# Side-chain swaps in a nanobody against a Nudix hydrolase domain

The target was a Nudix hydrolase domain-containing protein from the Parcubacteria group.

Target sequence: MSLRHAAAIIIRDQKVLLIKRSDQEDSEPNKWCAPNETLKEGERPADGVVRGVKEELAMRFTIEKQLLDHAYQEHTTFVFVGTADGDIVPALDEVSEYGWFSYGDAKQLVFAYDYDKVIENLHTLGLIEN

Starting nanobody, numbered sequentially along the chain: QVQLQESGGGLVQAGGSLRLSCAASGSNFRIDSAGWYRQAPGKEREQVAGISSSGTTIYADSVKGRFTISRDNDTVYLQMNSLKPEDTAVYYCAALVRLDGRDRTRTAYWGQGTQVTVSS

Predicted structure:
């Protein structure tokens, strides 16, 4: 089982796209995170994040930069910032809600996998604002 | 607060057609995006088709060229042509809904499902 993941930080108008995990998820149901994907064996993190955004949201993700890795327990998530083209058509069996969040709004959410730390870093870097 | 109701399912011979409808009801809502999903006995639920707020469509490979998703404000449709026995399943409508007074989030609602049975 892969302990490696990739997350897409998609920014529009200084807000970040967040998804709420379905209540049917085995792990961390009904909590918020950035779109993310478990990497396949041998898959480069940059390829995995592009694939994950296409599969989960039907969008084309264009990477602009990579941030510090996000650690949660023994898992490592490679974090990429960028833009996504296309309208969102989410996989509704995995995602129960989505939205575009300012920092102030995101702080009120309950996050999966310590993604609140990722959100704090986005604000520190000036990528999202109140 | 929003309810989705499928209709149009039933028994049809292979090669035939069915048109599924999904009516959304409630107050002060707008459908953002929508999709059709299906679940055959003993299998996991799979996405069949999706449509964005701007009308962009996606399809599972198994139904491309045979199924067409479309929408108006409160209703989502699935036109199913050239039906095959392997299309037999319960079909579910799902939609992301924006509620008036909430400008940043969309919430998923699911219908209860309609049976489609394709006989050989």
């Amino acid at each position: 089982m892969s302990l490696r993941h990739a997350a897409a930080i998609i920014i529009r108008d200084q807000k970040v796209l967040l998804i709420k995990r379905s209540d049917q998820e085995d792990s961390e149901p009904n909590k918020w995170c950035a779109p993310n994907e478990t990497l396949k064996e041998g898959e480069r993190p940059a390829d995995g994040v592009v694939r994950g955004v296409k599969e989960e949201l039907a969008m084309r993700f264009t990477i602009e930069k990579q941030l510090l890795d996000h650690a949660y327990q023994e898992h490592t998530t490679f974090v990429f910032v960028g833009t996504a083209d296309g309208d969102i058509v989410p996989a509704l069996d995995e995602v129960s809600e989505y939205g575009w969040f300012s920092y102030g709004d995101a702080k009120q959410l309950v996050f999966a996998y310590d993604y609140d730390k990722v959100i704090e870093n986005l604000h520190t870097l000036g990528l999202i604002e109140n | 607060q929003v309810q989705l109701q499928e209709s149009g399912g039933g028994l049809v011979q292979a090669g035939g057609s069915l048109r599924l409808s999904c009516a959304a009801s409630g107050s002060n809502f707008r459908i953002d995006s929508a999709g059709w999903y299906r679940q055959a006995p003993g299998k996991e639920r799979e996405q069949v088709a999706g449509i964005s707020s701007s009308g962009t469509t996606i399809y599972a490979d198994s139904v491309k060229g045979r199924f067409t998703i479309s929408r108006d404000n409160d209703t989502v449709y699935l036109q199913m042509n050239s039906l095959k026995p392997e299309d037999t399943a319960v079909y579910y409508c799902a939609a992301l809904v924006r509620l008036d007074g909430r400008d940043r989030t969309r919430t998923a609602y699911w219908g209860q499902g309609t049976q489609v049975t394709v006989s050989s």

Nothing here was measured in an experiment; all structures and binding effects were computed predictions.

## The CDR2 and CDR3 loops

The first mutant combined Ser52Asp in the nanobody's CDR2 with Arg104His and Arg106Ser in CDR3, and it ranked worse than the start. The swaps made the binder more negative, but neither version could be placed reliably on the target, so contacts offered no explanation. The starting sequence remained the working design.

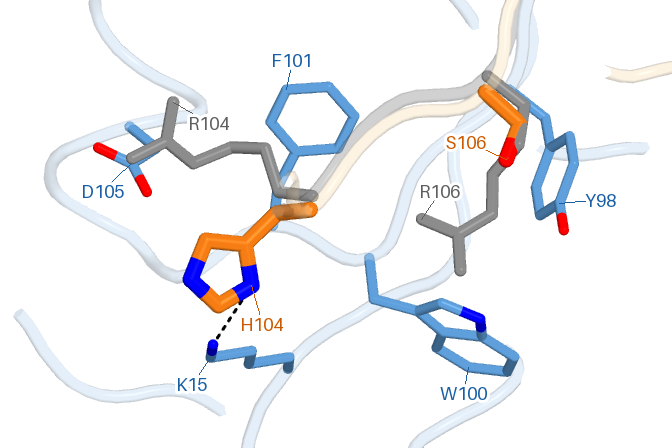
Arg104His and Arg106Ser near target Tyr98, Trp100, Phe101 and Asp105, with old side chains in gray, new ones in orange and target residues in blue. Throughout, dashed lines are the polar contacts of just the one model drawn; some don't hold up in repeat predictions, and the text doesn't count them.

Ser54His, in CDR2, ranked better and became the working design. A credible binding arrangement now emerged, with the histidine resting against target Asp87 and hydrogen-bonding to it. Histidine reaches farther than serine and can donate a hydrogen bond to a carboxylate, which may have helped settle the loop.

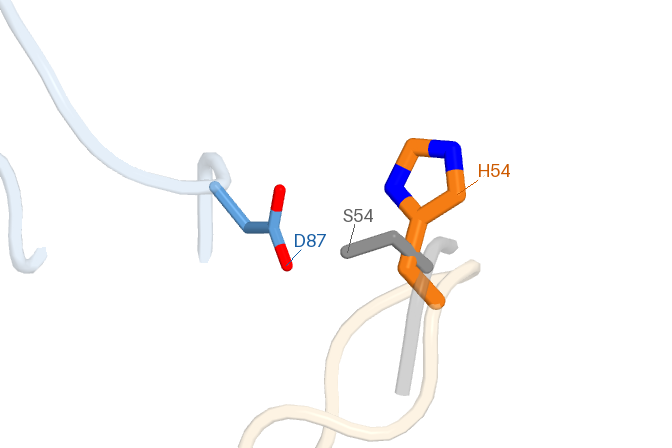
Ser54His beside target Asp87.

Together, Leu96Trp and Thr105Phe in CDR3 were predicted to strengthen binding. The leucine had touched target Pro90, Leu92 and Tyr98, whereas the broader tryptophan covered Pro90 and the whole stretch from Val95 to Tyr98. The threonine had lain against target Glu97 and Phe101, while the phenylalanine met two aromatic partners, Trp32 and Phe101.

Binder Arg45 and Arg102 also gained salt bridges to target Asp93 and Glu97, respectively, although binder Tyr37 let go of target Leu92. Large rings plausibly suited this partly aromatic surface, but neither swap could claim the gain alone. Both were carried forward.

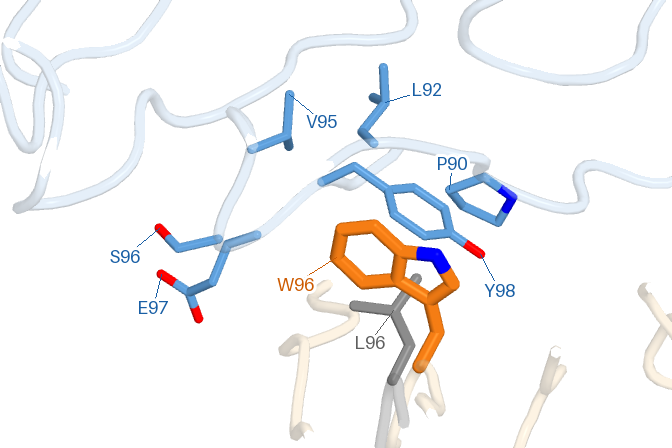
Leu96Trp among target Pro90, Leu92 and Val95 through Tyr98.

## Around the target's Tyr98 strand

Arg106Leu, in CDR3, ranked far worse. The arginine had leaned on target Tyr98 and shared a backbone-to-backbone hydrogen bond with it; with leucine, the complex became uncertain. Leucine has the same backbone groups, so the loss probably came from the side chain, perhaps its reach or its charge.

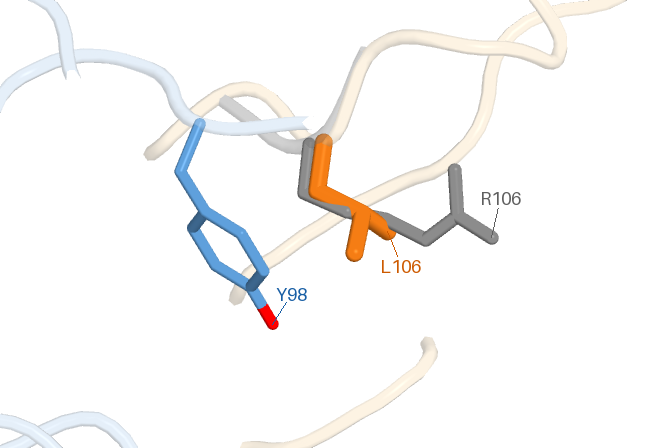
Arg106Leu next to target Tyr98.

Pairing Ser33Phe in CDR1 with Arg106Phe was predicted to weaken binding. Binder Ser33 had only grazed target Ile88, Val89 and Pro90, and the new ring sat against the latter two. Binder Phe106 kept both the backbone bond and the packing with target Tyr98.

Farther away, binder Tyr37 lost its hydrogen bond to the backbone of target Pro90 and binder Trp96 left target Val95, while several framework residues picked up target Leu92. Those shifts or the missing charge may have outweighed the added packing. Neither swap was kept.

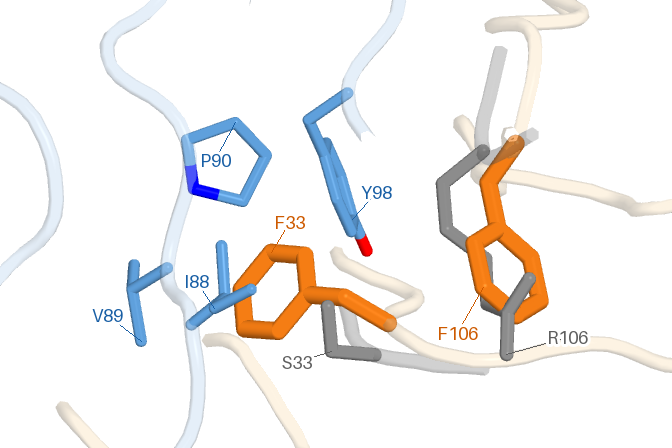
Ser33Phe and Arg106Phe with target Ile88, Val89, Pro90 and Tyr98.

A mutant carrying Ile58Tyr, Trp96Leu and Arg104Asp ranked far below the working design, and its position on the target was unresolved. Beforehand, binder Ile58 had touched target Val89, Trp96 had spanned its broad patch, and Arg104 had lain on target Phe101 while forming a salt bridge with target Asp105. A smaller side chain on the patch and an acid facing an acid were both plausible costs, but they could not be separated from the effect of the tyrosine.

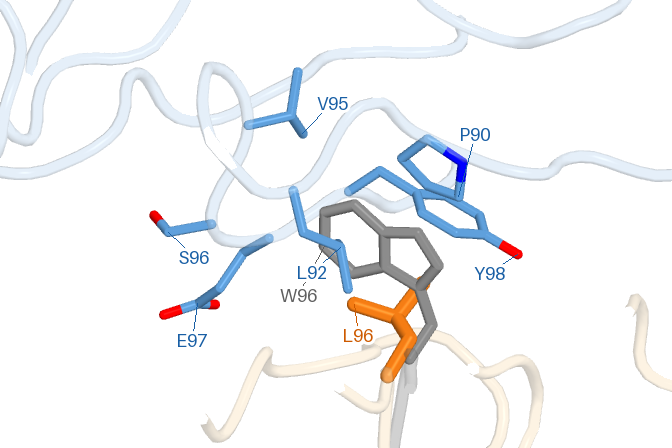
Trp96Leu with target Pro90, Leu92 and Val95 through Tyr98.

With Thr107Pro, predicted binding weakened sharply. This CDR3 threonine had nestled against target Glu97 and hydrogen-bonded to it, and the mutant gave no dependable complex. Proline cannot donate a hydrogen bond and restricts the backbone, either of which could have disturbed a segment running along a target strand.

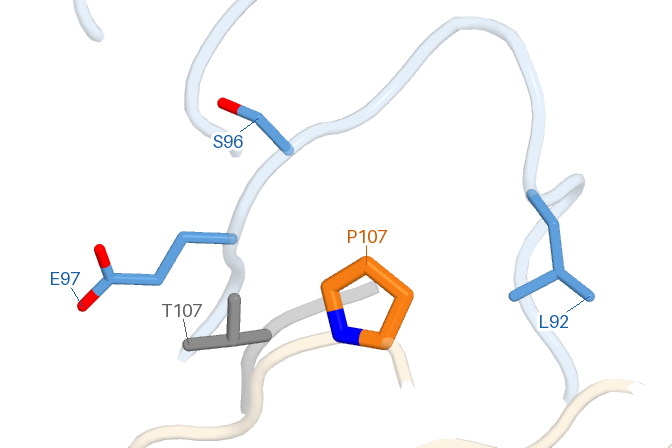
Thr107Pro near target Leu92, Ser96 and Glu97.

## Target Asp87 and the aromatic surface

The combination of His54Arg, Ile58Val and Leu99Val ranked better. At binder position 54, the hydrogen bond to target Asp87 gave way to a salt bridge. Binder Val58 touched target Val89 as isoleucine had, and binder position 99 made no lasting contact before or after. A full positive charge facing the aspartate seemed the likeliest benefit, though no mutant isolated it. All three swaps entered the working design.

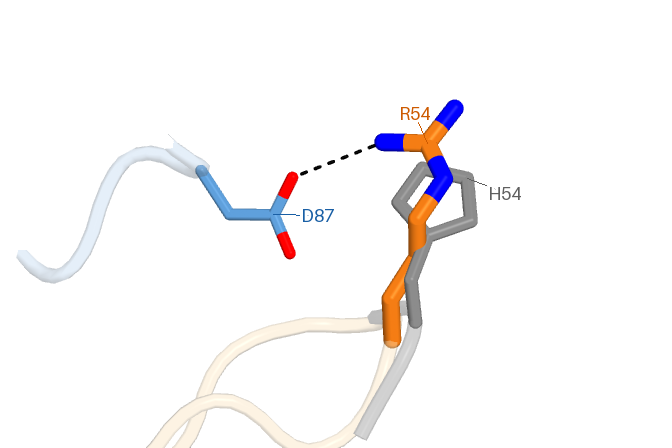
His54Arg beside target Asp87.

Trp96Leu with Phe105Ile was predicted to weaken binding. The leucine kept target Pro90 and Tyr98 and added Leu92, but gave up Val95, Ser96 and Glu97. The isoleucine still met target Glu97 and Phe101 but no longer reached Trp32. Hydrogen bonds from binder Gln47 to the backbone of target Pro90, and from binder Thr107 to target Glu97, also disappeared. Hydrophobic character alone apparently could not replace the size and flatness of the two aromatic side chains.

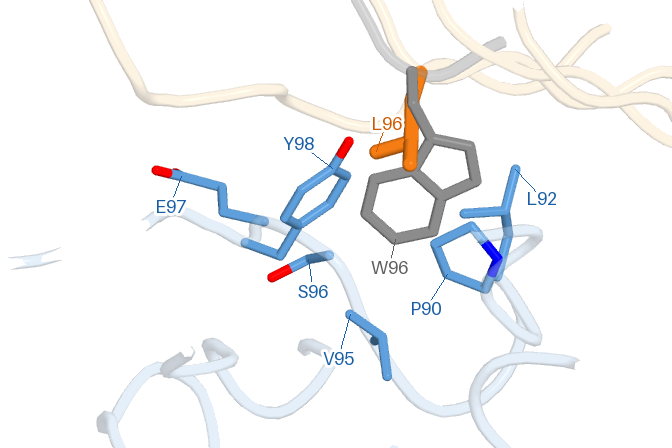
Trp96Leu amid target Pro90, Leu92, Val95, Ser96, Glu97 and Tyr98.

Next came Ser52Asp, Arg54Ser and Phe105Tyr, which together ranked far worse. Binder Ser52 had hydrogen-bonded to target Asp87, and aspartate put a second negative charge beside it. Binder Ser54 made no stable contact in place of the salt bridge, and binder Thr56 lost its own hydrogen bond to that acid. The tyrosine kept target Trp32 and Phe101, though not Glu97, so the changes around Asp87 looked the more probable cause.

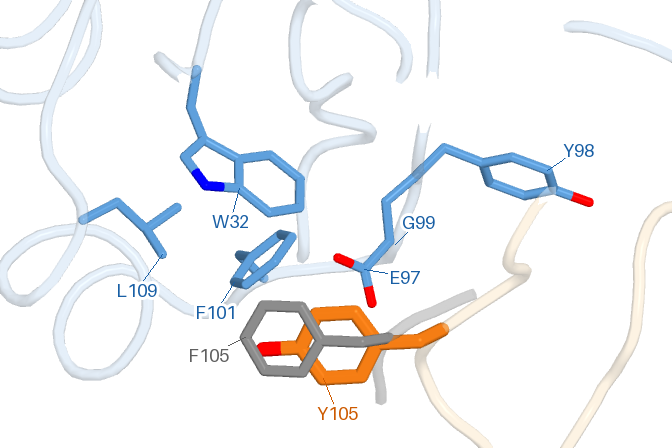
Phe105Tyr with target Trp32, Glu97, Tyr98 and Phe101.

## CDR3 arginines and CDR2 neighbours

On its own, Arg104Trp was predicted to weaken binding greatly. The arginine had served two target residues, lying on Phe101 and pairing with Asp105, and the mutant had no trustworthy placement. Tryptophan offers plenty of surface but no positive charge, which suggested that the salt bridge mattered, although bulk may also have interfered.

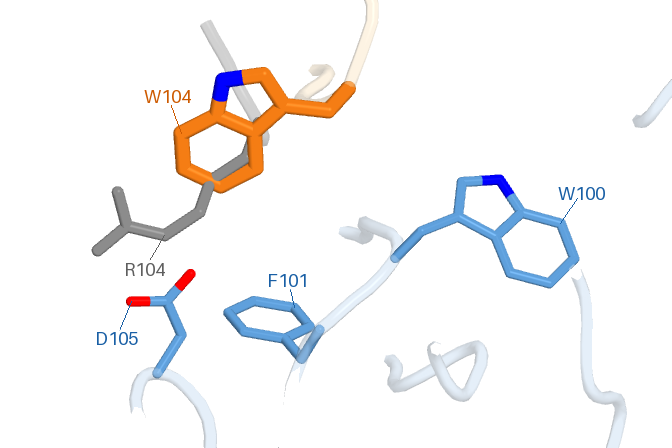
Arg104Trp near target Trp100, Phe101 and Asp105.

Ile51Thr, in CDR2, left the ranking about level and was not adopted. Either side chain only brushed target Val89, consistent with a peripheral position. Binder Thr56 lost its hydrogen bond to target Asp87, and binder Trp96 traded some packing for a hydrogen bond to the backbone of target Val95, with no clear net effect.

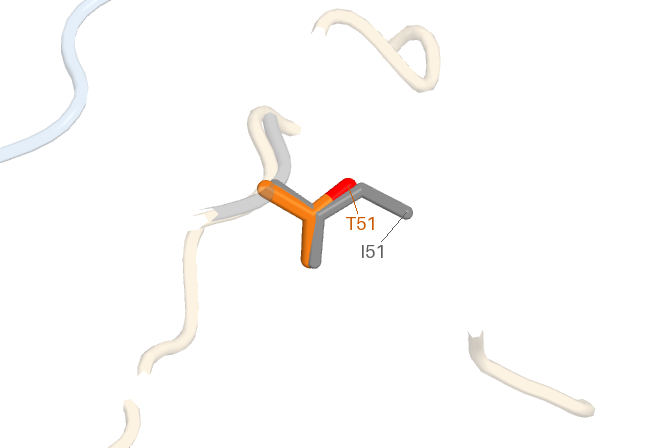
Ile51Thr, with no target residue near enough to be drawn.

Putting Arg54Gly together with Trp96Leu gave a far worse ranking. Glycine scarcely reached target Asp87, so the salt bridge vanished, and leucine again failed to cover target Val95 through Glu97. Binder Gln47 also lost its hold on target Pro90 and Ala91. New contacts with target Leu92 evidently did not compensate for thinning two parts of the interface at once.

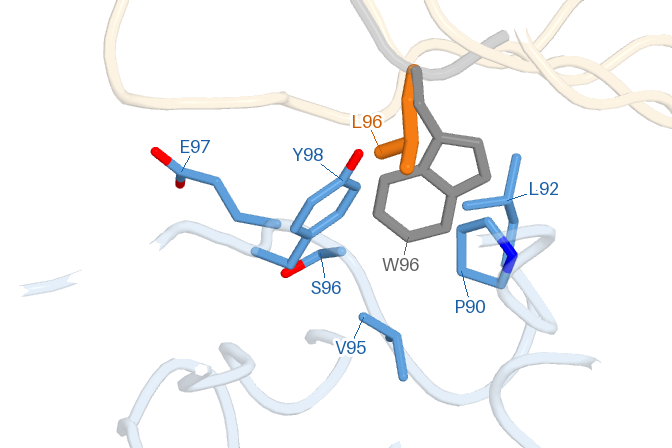
Trp96Leu alongside target Pro90, Leu92 and Val95 through Tyr98.

Arg106Tyr brought a large drop in predicted binding. Where arginine had held target Tyr98 through packing and a backbone bond, there was now no well-defined complex. Leucine, phenylalanine and tyrosine had all appeared here in lower-ranked mutants, hinting that a flexible, positive side chain suited this acid-rich site. The contacts, however, showed no salt bridge to confirm that.

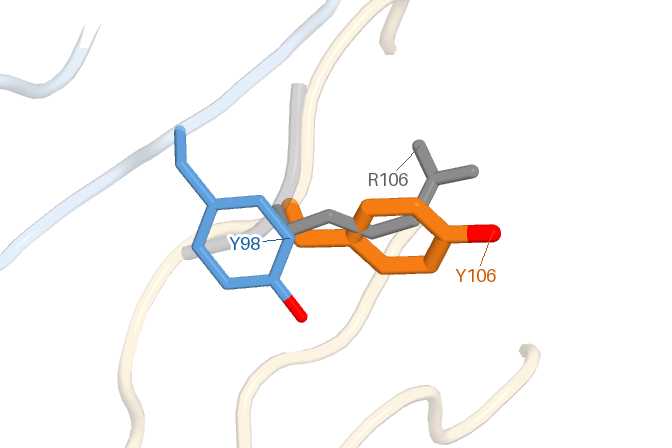
Arg106Tyr next to target Tyr98.

The Arg102Tyr mutant ranked far worse. This CDR3 arginine had formed a salt bridge with target Glu97, which a neutral tyrosine could not reproduce, and the nanobody's placement became doubtful. The charge pair probably helped hold the loop against the strand.

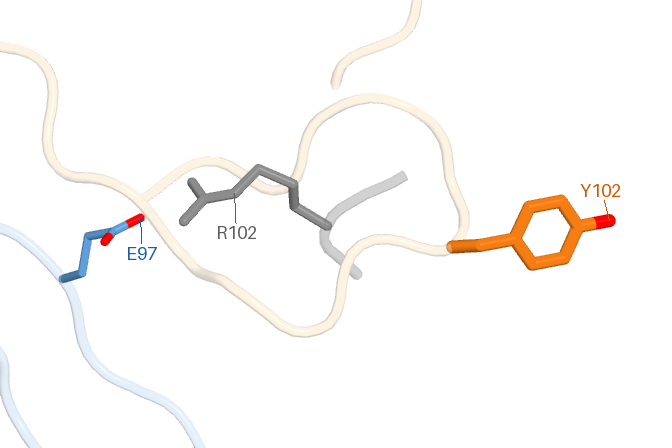
Arg102Tyr near target Glu97, with the mutant overlaid on the working design's pose.

## The base and body of CDR3

Ala94Met was predicted to strengthen binding greatly, and it joined the working design. Neither alanine nor methionine at the base of CDR3 made persistent contact with the target, so the contacts did not explain the gain. The longer side chain might have filled space within the nanobody and steadied the loop, but that remained conjecture.

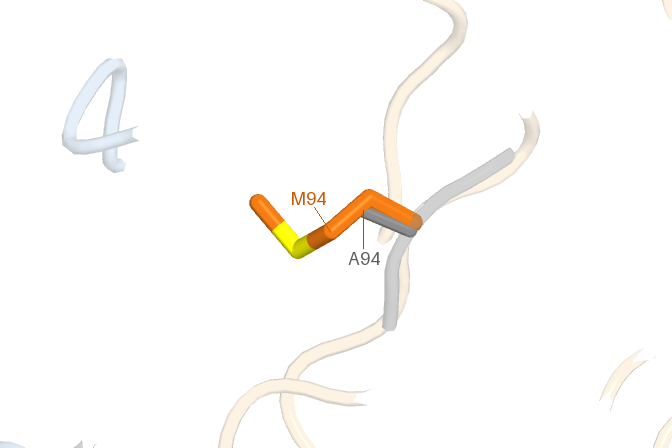
Ala94Met, with no target residue close enough to show.

Arg104Asp, made alone, ranked worse than this new working design. The aspartate formed a backbone-to-backbone hydrogen bond with target Trp100 but lacked arginine's contact with target Phe101 and its salt bridge to target Asp105. Binder Thr107 also came away from target Glu97. As with tryptophan here, the result pointed to a need for both reach and positive charge.

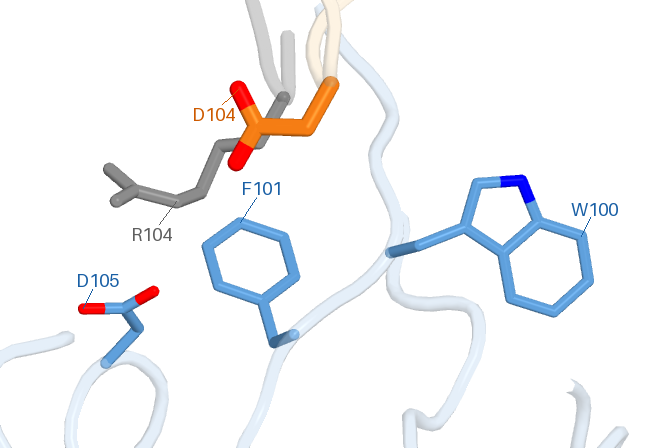
Arg104Asp with target Trp100, Phe101 and Asp105.

Arg54Gly, Val97Gly and Phe105Gly together weakened predicted binding by a wide margin, leaving no convincing arrangement on the target. They removed the side chains that had paired with target Asp87 and covered target Trp32 and Phe101. Binder Val97 had made no steady contact, but the glycines may also have loosened the loops.

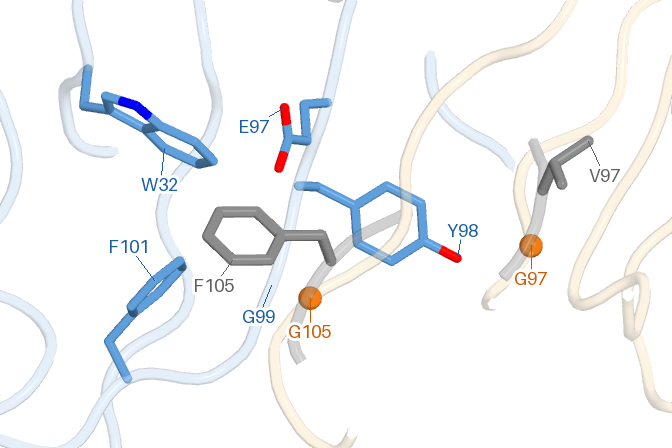
Phe105Gly and Val97Gly near target Trp32, Glu97, Tyr98, Gly99 and Phe101.

## The interface as a whole

The best design overall was the one completed by Ala94Met. It ranked far better than the start, had a confidently predicted interface, and carried Ser54Arg, Ile58Val, Ala94Met, Leu96Trp, Leu99Val and Thr105Phe.

Final nanobody: QVQLQESGGGLVQAGGSLRLSCAASGSNFRIDSAGWYRQAPGKEREQVAGISSRGTTVYADSVKGRFTISRDNDTVYLQMNSLKPEDTAVYYCMAWVRVDGRDRFRTAYWGQGTQVTVSS

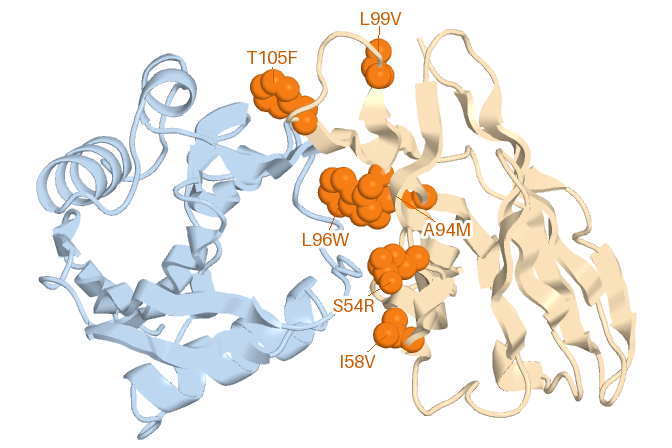
The whole final complex, with the target in pale blue, the binder in pale orange and side chains that differ from the start as orange spheres.

So what did this target want? The predictions favored long, positive side chains opposite its acids: binder Arg54 at target Asp87, Arg102 at target Glu97, and Arg104 at target Asp105. Small hydroxyl-bearing residues supported them, with binder Ser52 and Thr56 bonding to target Asp87 and binder Thr107 to target Glu97.

They also favored large rings, with binder Trp96 reaching from target Pro90 to Tyr98 and binder Phe105 against target Trp32 and Phe101. Binder Arg106 and Ala108 paired their backbones with target Tyr98 and Ser96, and arginine was preferred at 106. A modest hydrophobic residue at binder position 58 served for target Val89, framework Gln47, Tyr37 and Trp110 met the target loop from Pro90 to Asp93, and methionine was favored at binder position 94 without steady contact.

The changes to avoid, by these predictions, were acids facing target Asp87 or Asp105, neutral replacements for the contacting arginines, proline at binder position 107, and smaller side chains in place of the aromatic pair at binder positions 96 and 105.